# A helical minibinder against RNA polymerase subunit sigma-70

Target, RNA polymerase subunit sigma-70 (possibly a single domain): MAGKALTRTEVRESLLAGLRARGAECDHDADLVNDYMSLWDAKKKLVTDIRKRGVNYEDVSSVGVPMRKANPSVKELVMVNRQMLSIRRELGLGALGDSEGCDDAL

Starting binder, 83 residues: DELKEALAKLSDEEAAEYLLDRIDEKTEEFFDLEEKLAKAGGDESKVEEIEEMYEENTKALQALLDAYAEVEEELEKKKKKKK

Predicted complex (target, then binder):
Amino acid sequence: MAGKALTRTEVRESLLAGLRARGAECDHDADLVNDYMSLWDAKKKLVTDIRKRGVNYEDVSSVGVPMRKANPSVKELVMVNRQMLSIRRELGLGALGDSEGCDDAL
Amino acid sequence: DELKEALAKLSDEEAAEYLLDRIDEKTEEFFDLEEKLAKAGGDESKVEEIEEMYEENTKALQALLDAYAEVEEELEKKKKKKK
Repeated sequence: MAGKALTRTEVRESLLAGLRARGAECDHDADLVNDYMSLWDAKKKLVTDIRKRGVNYEDVSSVGVPMRKANPSVKELVMVNRQMLSIRRELGLGALGDSEGCDDAL
Repeated sequence: DELKEALAKLSDEEAAEYLLDRIDEKTEEFFDLEEKLAKAGGDESKVEEIEEMYEENTKALQALLDAYAEVEEELEKKKKKKK
């Protein structure tokens, strides 16, 4: 069965719960959480478009030949999710063993 | 590599269809992994496992999208000349 989609609030709380479990609390984390939520909002719009038009949709080429075309929202979605995963890694939620936490001294 | 070899034997139109099919397949995998990642939340063990699969899927999907953009550009050039 397909899993359940989280609400915006559940996503934010999941991030905050993970941060509390790791003990990471600083202003940088708050900015990253806000950035993540902005990307999450954009992701919802992209997913909606993909579900509406499909991953591939039928269109007509410039010379009138019927053909399928890639939905540009798929490319945007990949980019948005890469950034969201990067933010999770920066927050120490997605990194494999090497978390930097809130140290900005560098 | 395998992608370049497969595409080399295809016309631009055939390559576009092949790439669209592969993009569709990898996008479905992408959604499956996103669902797992969203469910993992702060669970480090699950996130680490999913991240590896996600990195491989994202790399493959990005390569497919890049290849498709090139094929689409070539198809557009051919059709402009035909006019």

The site centred on a hydrophobic stretch of the target's helices, including Val47, Ile50, Val74, Leu77, Val78 and Leu85. Around it lay the basic residues Lys43, Lys75, Arg82 and Arg89, and a region of strands and loops running from Val55 to Ala70. The binder met this surface with its second and third helices. All structures and binding outcomes described here came from prediction, not from measurement.

## The aromatic contact with target Val47 and Ile50

The first design carried Phe31Tyr/Lys39Glu, and its predicted binding fell below that of the starting binder. Binder Phe31 had nestled against target Val47, Ile50 and Leu77, while Lys39 had no lasting contact. The variant could not be placed reliably. Tyrosine's hydroxyl may have been unwelcome among those nonpolar side chains, although the charge reversal could also have contributed.

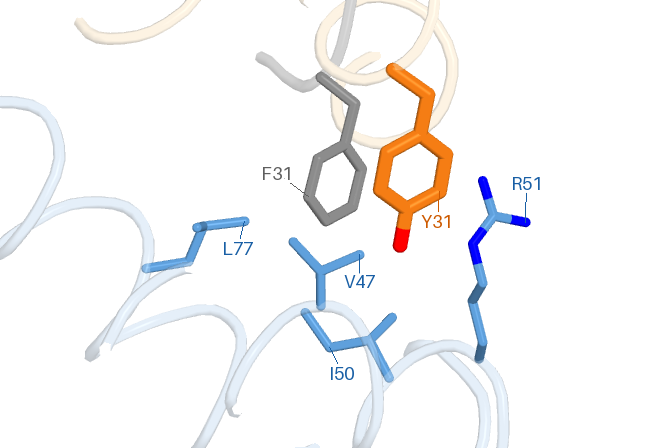
Phe31Tyr beside target Val47, Ile50, Arg51 and Leu77, with the old side chain gray, the new one orange and the target's residues blue. Here and below, any dashes link polar atoms that lie close in one sampled model; the text counts only contacts that most of the models share.

With Phe31Val/Glu51Asp, the binder was predicted to engage the target far less readily, and no dependable complex emerged. Binder Glu51 had only grazed the target around Leu85 and Arg89. The likelier culprit was valine, which has much less reach than a phenyl ring and is poorly suited to a helix.

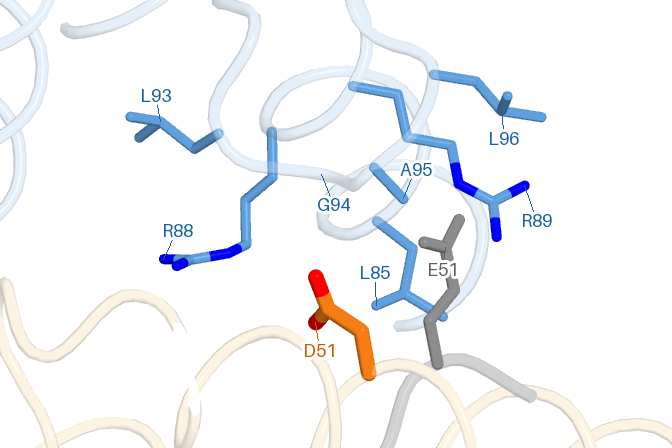
Glu51Asp near target Leu85, Arg88, Arg89 and Leu93 to Leu96.

## The third helix and target Val78

Given Thr58Leu/Lys79Met, the binder was expected to bind better, and this design became the current lead. Binder Thr58 had rested against target Arg82, whereas leucine met Val78 and Asn81, and binder Tyr54 gained a hydrogen bond to Asn81. Further along, Lys79 had brushed target Val63 and Met67, while methionine settled against Ser61. Both mutations put nonpolar side chains against the target, so either could have supplied the gain.

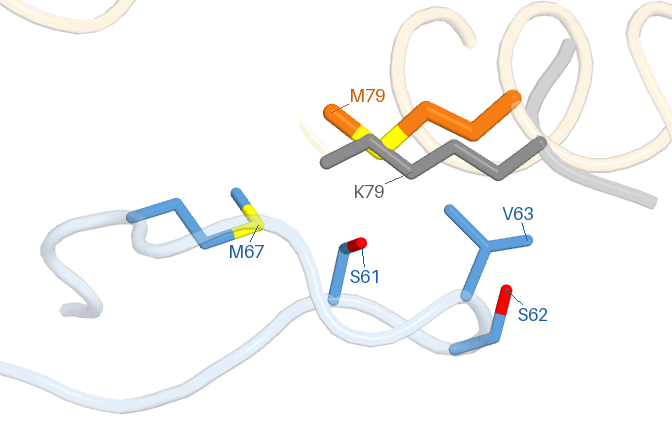
Lys79Met beside target Ser61, Ser62, Val63 and Met67.

## Leucines facing the target's strands and helices

The binder with Leu20Val/Leu65His was a far weaker predicted hit than the current lead. Binder Leu20 had touched target Asn56, Arg68, Lys69 and Ala70 and made a backbone hydrogen bond with Asn56. Valine lost that bond and the Ala70 contact. His65 still lay against target Val74 and Lys75, but offered a more polar surface than leucine. Binder Phe31 also lost target Arg51 and Leu77, and binder Leu61 lost Val74, suggesting that the whole interface had loosened.

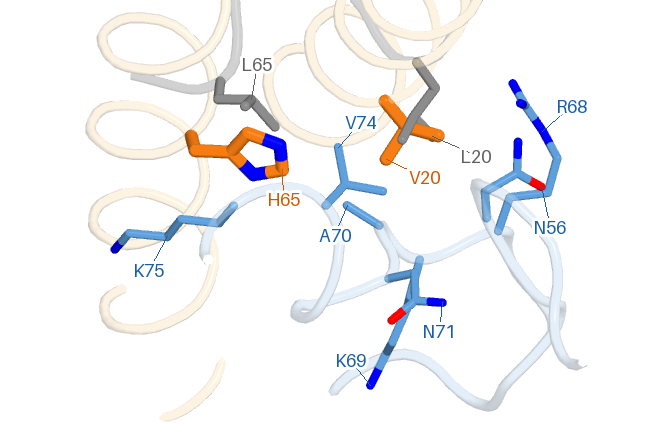
Leu20Val and Leu65His with target Asn56, Arg68 to Asn71, Val74 and Lys75.

As for Leu20His/Asp24Thr, predicted binding became much worse, with no trustworthy placement. Binder Asp24 had leaned on target Val55, next to the cleft occupied by Leu20. That cleft may have needed leucine's shape, valine being short and histidine flat and polar, but neither replacement was tried alone.

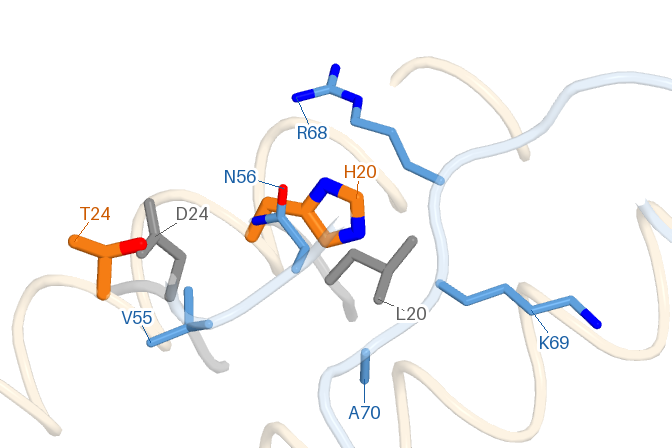
Leu20His and Asp24Thr beside target Val55, Asn56, Arg68, Lys69 and Ala70.

Modelling Glu34His/Leu58Ile gave a large loss relative to the current lead, and the binding mode was unresolved. Binder Glu34 had formed a salt bridge with target Lys43, which a mostly neutral histidine could not replace. Isoleucine kept position 58 hydrophobic, but it branches closer to the backbone and might have fitted Val78 and Asn81 less well.

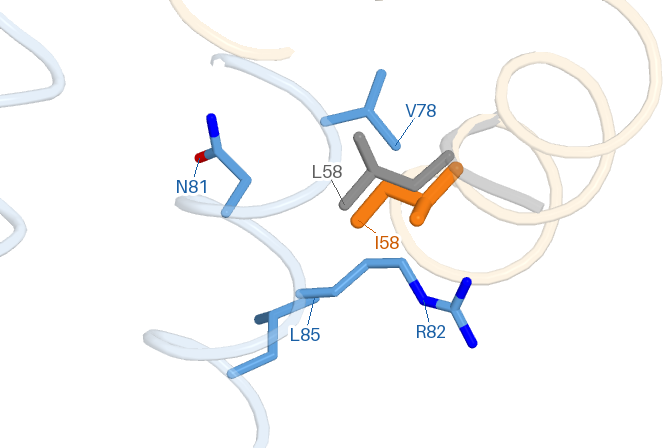
Leu58Ile overlaid on the earlier design's pose, with target Val78, Asn81, Arg82 and Leu85.

Carrying Phe31Val/Leu65Met, the binder was predicted to bind far less well and found no convincing position. In the current lead, Phe31 touched target Val47, Ile50, Arg51 and Leu77, and Leu65 touched Val74 and Lys75. Methionine is usually a mild substitute for leucine, so suspicion again fell on the missing ring.

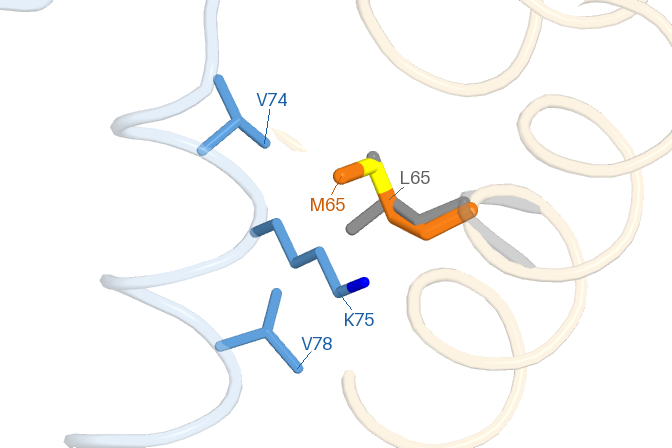
Leu65Met overlaid on the earlier design's pose, with target Val74, Lys75 and Val78.

## The central hydrophobic patch

With Glu17Met/Asp24Asn/Phe30Val/Leu61Ile in place, the binder appeared likely to bind much worse, and its orientation was uncertain. Methionine could not keep binder Glu17's salt bridge to target Arg68, and valine shrank the side chain that had covered target Leu77 and Asn81. The other mutations altered residues touching target Val55, Val74 and Val78, leaving no way to apportion the loss.

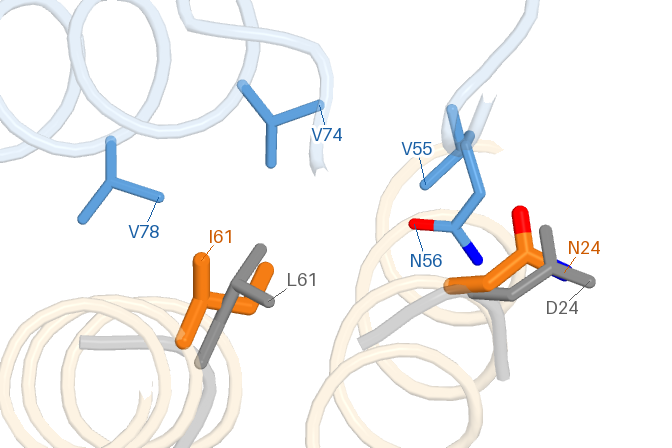
Leu61Ile and Asp24Asn overlaid on the earlier design's pose, with target Val55, Asn56, Val74 and Val78.

The Asp24His/Phe31Ala design was a much poorer predicted binder than the current lead and yielded no reliable structure of the complex. Alanine suits a helix, but its methyl group would leave target Val47, Ile50 and Leu77 largely uncovered. Histidine also added bulk beside target Val55.

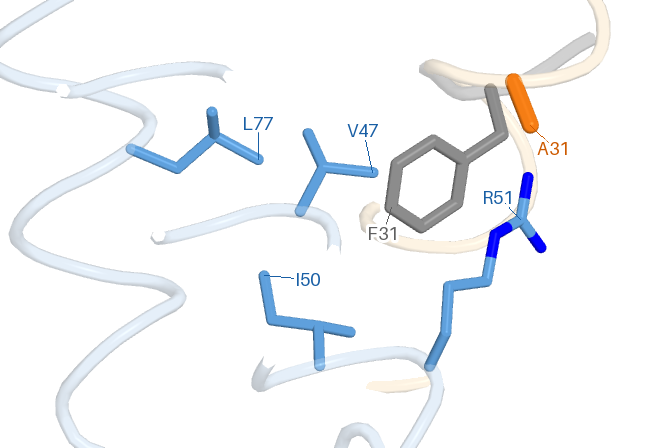
Phe31Ala overlaid on the earlier design's pose, with target Val47, Ile50, Arg51 and Leu77.

## The periphery and target Val63

When it came to Glu13Arg/Lys83Gln, predicted binding improved, and this design took over as the current lead, retaining Leu58 and Met79. Neither glutamate nor arginine at binder position 13 held a steady contact, and Gln83 touched target Val63 just as lysine had. The contacts did not explain the gain.

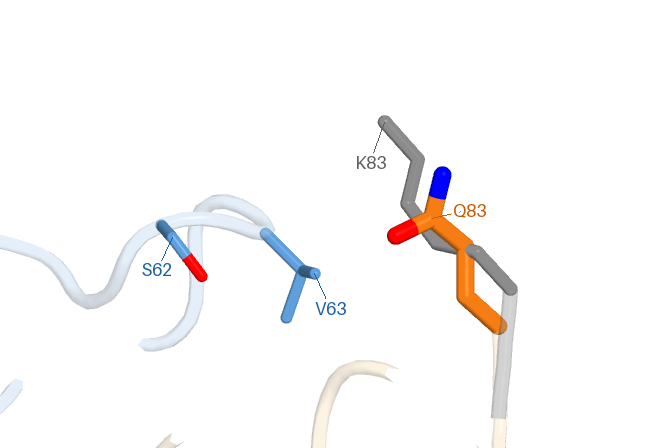
Lys83Gln beside target Ser62 and Val63.

## Aromatic side chains and their polar neighbours

For Phe30Tyr/Gln62Met/Tyr68Phe/Glu76Gln, the computed result was a steep drop from the current lead, without a credible binding mode. Tyr30 added a hydroxyl near target Leu77 and Asn81, while Phe68 lacked the one with which binder Tyr68 could hydrogen-bond to the backbone of target Ala70. Binder Glu76 had hydrogen-bonded to target Ser62, and neutral glutamine may have been a weaker partner. Gln62 had lain against target Val78. No single mutation could be blamed.

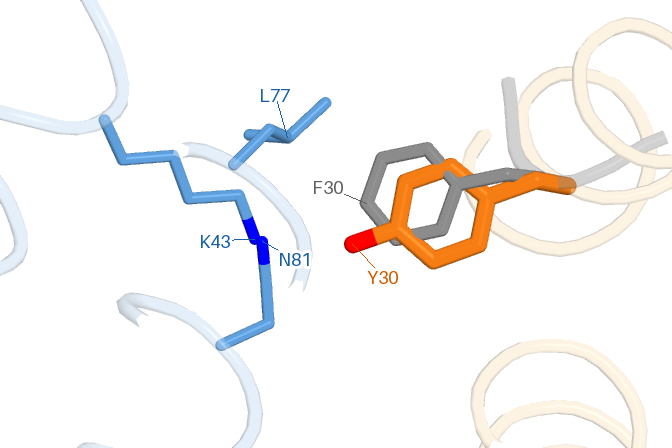
Phe30Tyr overlaid on the earlier design's pose, with target Lys43, Leu77 and Asn81.

Bearing Phe31Asn/Glu55Phe, the binder was expected to bind far less readily, and it could not be docked with confidence. Asparagine offered a small polar amide to the hydrophobic patch around target Ile50, and phenylalanine removed the charge that had paired binder Glu55 with target Arg89. Both changes plausibly hurt.

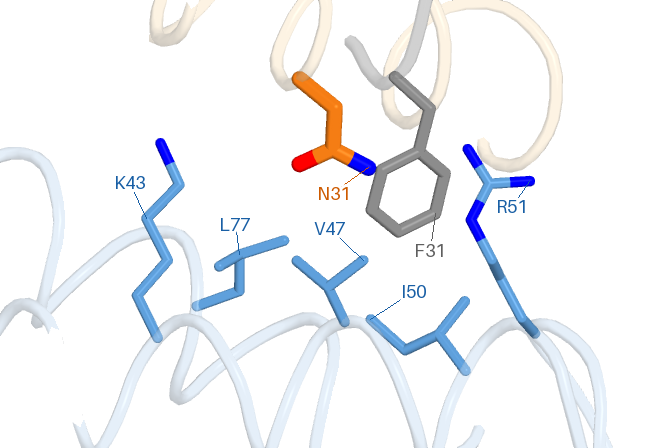
Phe31Asn beside target Lys43, Val47, Ile50, Arg51 and Leu77.

Given Ile23Met/Phe31Tyr, the binder was likely to fare far worse, again with no well-defined complex. Binder Ile23 had only skimmed target Val55 and Val74. Tyr31 had now accompanied a loss with different partner mutations, strengthening the inference that the patch wanted a ring without a hydroxyl.

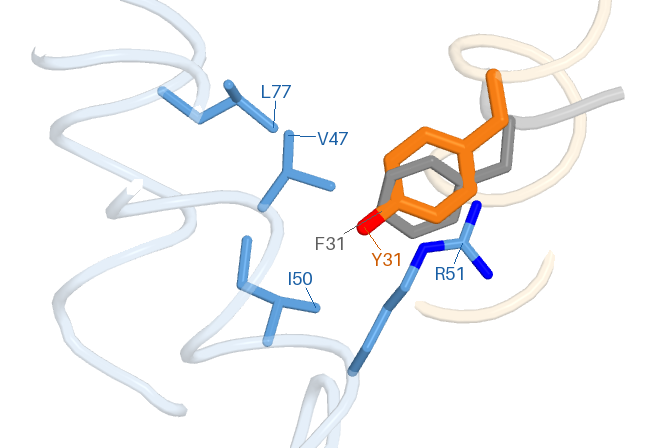
Phe31Tyr with target Val47, Ile50, Arg51 and Leu77.

The binder with Glu17Arg/Phe31Leu/Tyr54Pro/Leu61Ala was a far weaker candidate by prediction, and its placement was unreliable. Arg17 put a positive charge opposite target Arg68, and Ala61 withdrew bulk from Val74 and Val78. Proline removed binder Tyr54's hydrogen bond to Asn81 and its contact with Leu85, and probably disturbed the helix. Against that background, little could be learned about leucine as a substitute for Phe31.

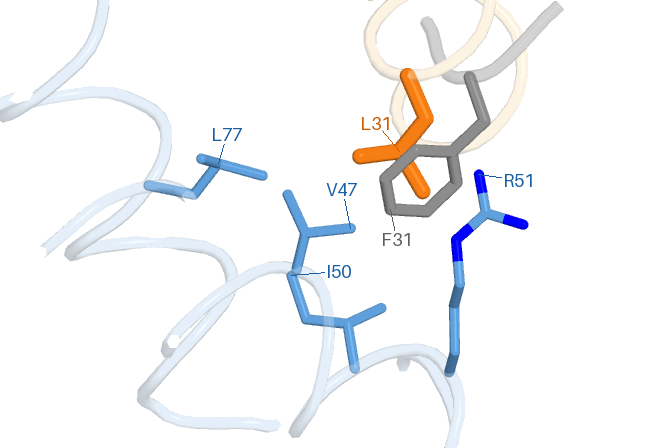
Phe31Leu beside target Val47, Ile50, Arg51 and Leu77.

With Ile23Glu/Phe30Trp/Glu34Leu/Leu61Ser, predicted binding declined sharply, and the binder adopted a different pose. Trp30 lay against target Leu15, Tyr36, Arg88 and Leu91 instead of Leu77 and Asn81, and Leu34 met Ser14, Leu15 and Leu93. Binder Glu23 took over the salt bridge to Lys43 from position 34, while Ser61 left Val74 and Val78 to hydrogen-bond with Arg88. These new contacts apparently did not compensate for the original fit.

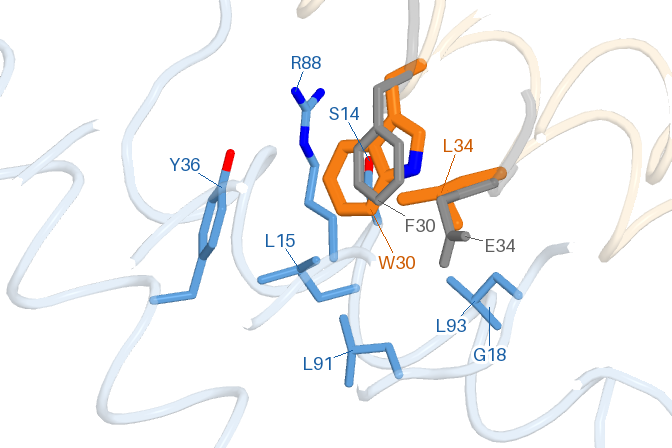
Phe30Trp and Glu34Leu, with the old binder overlaid on the new pose, near target Ser14, Leu15, Tyr36, Arg88, Leu91 and Leu93.

## Around target Arg68 and Val78

The calculation for Glu17Gln/Leu61Ile showed a loss relative to the current lead. Gln17 made only glancing contact with target Arg68, where glutamate had formed a salt bridge. Ile61 kept Val78 but no longer reached Val74, and binder Gln62 lost Val78. Binder Tyr68 also moved its hydrogen bond from the backbone of target Ala70 to that of Arg68. Both mutations were conservative, yet each gave up an interaction.

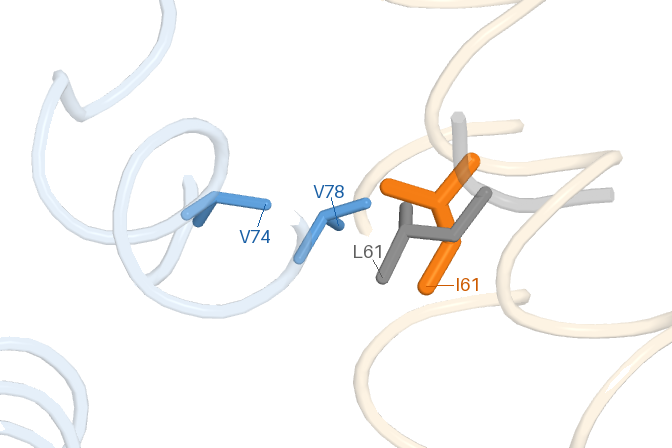
Leu61Ile beside target Val74 and Val78.

Carrying Ala16Asn/Glu44Lys/Gln62Met/Lys82Asn, the binder was predicted to bind more readily and became the current lead. Met62 kept glutamine's contact with target Val78 but presented a more hydrophobic side chain, and a salt bridge appeared between binder Asp66 and target Lys75. Asn16 lightly touched target Met67 and Arg68, where alanine had made no steady contact, while binder positions 44 and 82 still had no stable partner. Met62 was a plausible contributor, though it was never isolated and had also been present in a much poorer design.

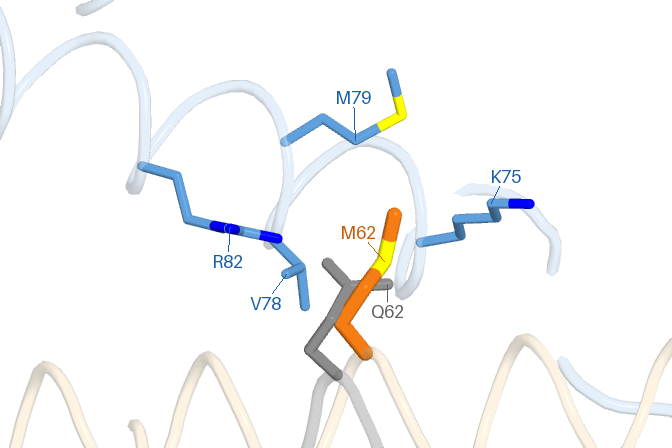
Gln62Met beside target Lys75, Val78, Met79 and Arg82.

## What the target wants from a binder

That design was the best overall, with a confidently modelled interface and far better predicted binding than the start. It carried Glu13Arg/Ala16Asn/Glu44Lys/Thr58Leu/Gln62Met/Lys79Met/Lys82Asn/Lys83Gln.

Final binder: DELKEALAKLSDREANEYLLDRIDEKTEEFFDLEEKLAKAGGDKSKVEEIEEMYEENLKALMALLDAYAEVEEELEKKMKKNQ

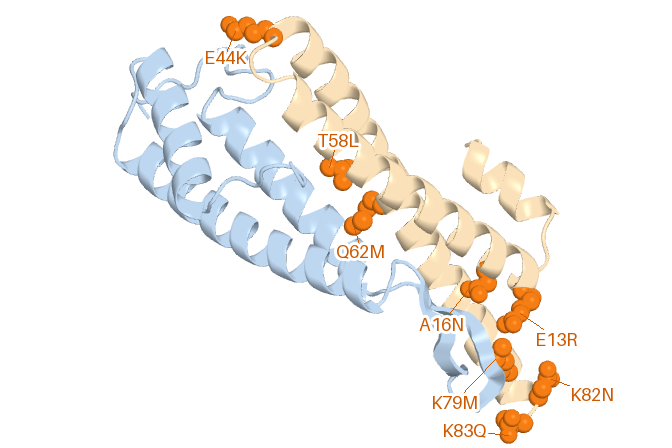
The whole final complex, with the target pale blue, the binder pale orange and the side chains that differ from the start as orange spheres.

The predictions favored a hydrophobic centre with closely fitted side chains. Binder Phe31 covered target Val47, Ile50 and Leu77, with Phe30 beside it on Leu77 and Asn81. Leu58, Leu61, Met62 and Leu65 lined the target helix bearing Val74 and Val78, Leu20 sat between Asn56 and Ala70, and Met79 met Ser61, Val63 and Val65. Every design that replaced Leu20, Phe30, Phe31, Leu61 or Leu65 did worse, although mutations always came in groups, so the preference at any one position remained an inference.

Around that centre, the predictions favored acidic binder residues facing the target's basic ones: Glu17 and Asp21 at Arg68, Glu34 at Lys43, and Asp66 at Lys75. They also retained hydrogen bonds from binder Tyr54 to target Asn81, Tyr68 to the Ala70 backbone, and Glu76 to Ser62. The salt bridge from binder Glu55 to target Arg89 seemed dispensable, since Glu55 rested against Leu85 in the final model.

The changes to avoid, on this computed evidence, were shrinking the central phenylalanines or making them polar, exchanging interface leucines for β-branched or polar residues, removing the charges opposite target Arg68 and Lys43, and putting proline within a binding helix.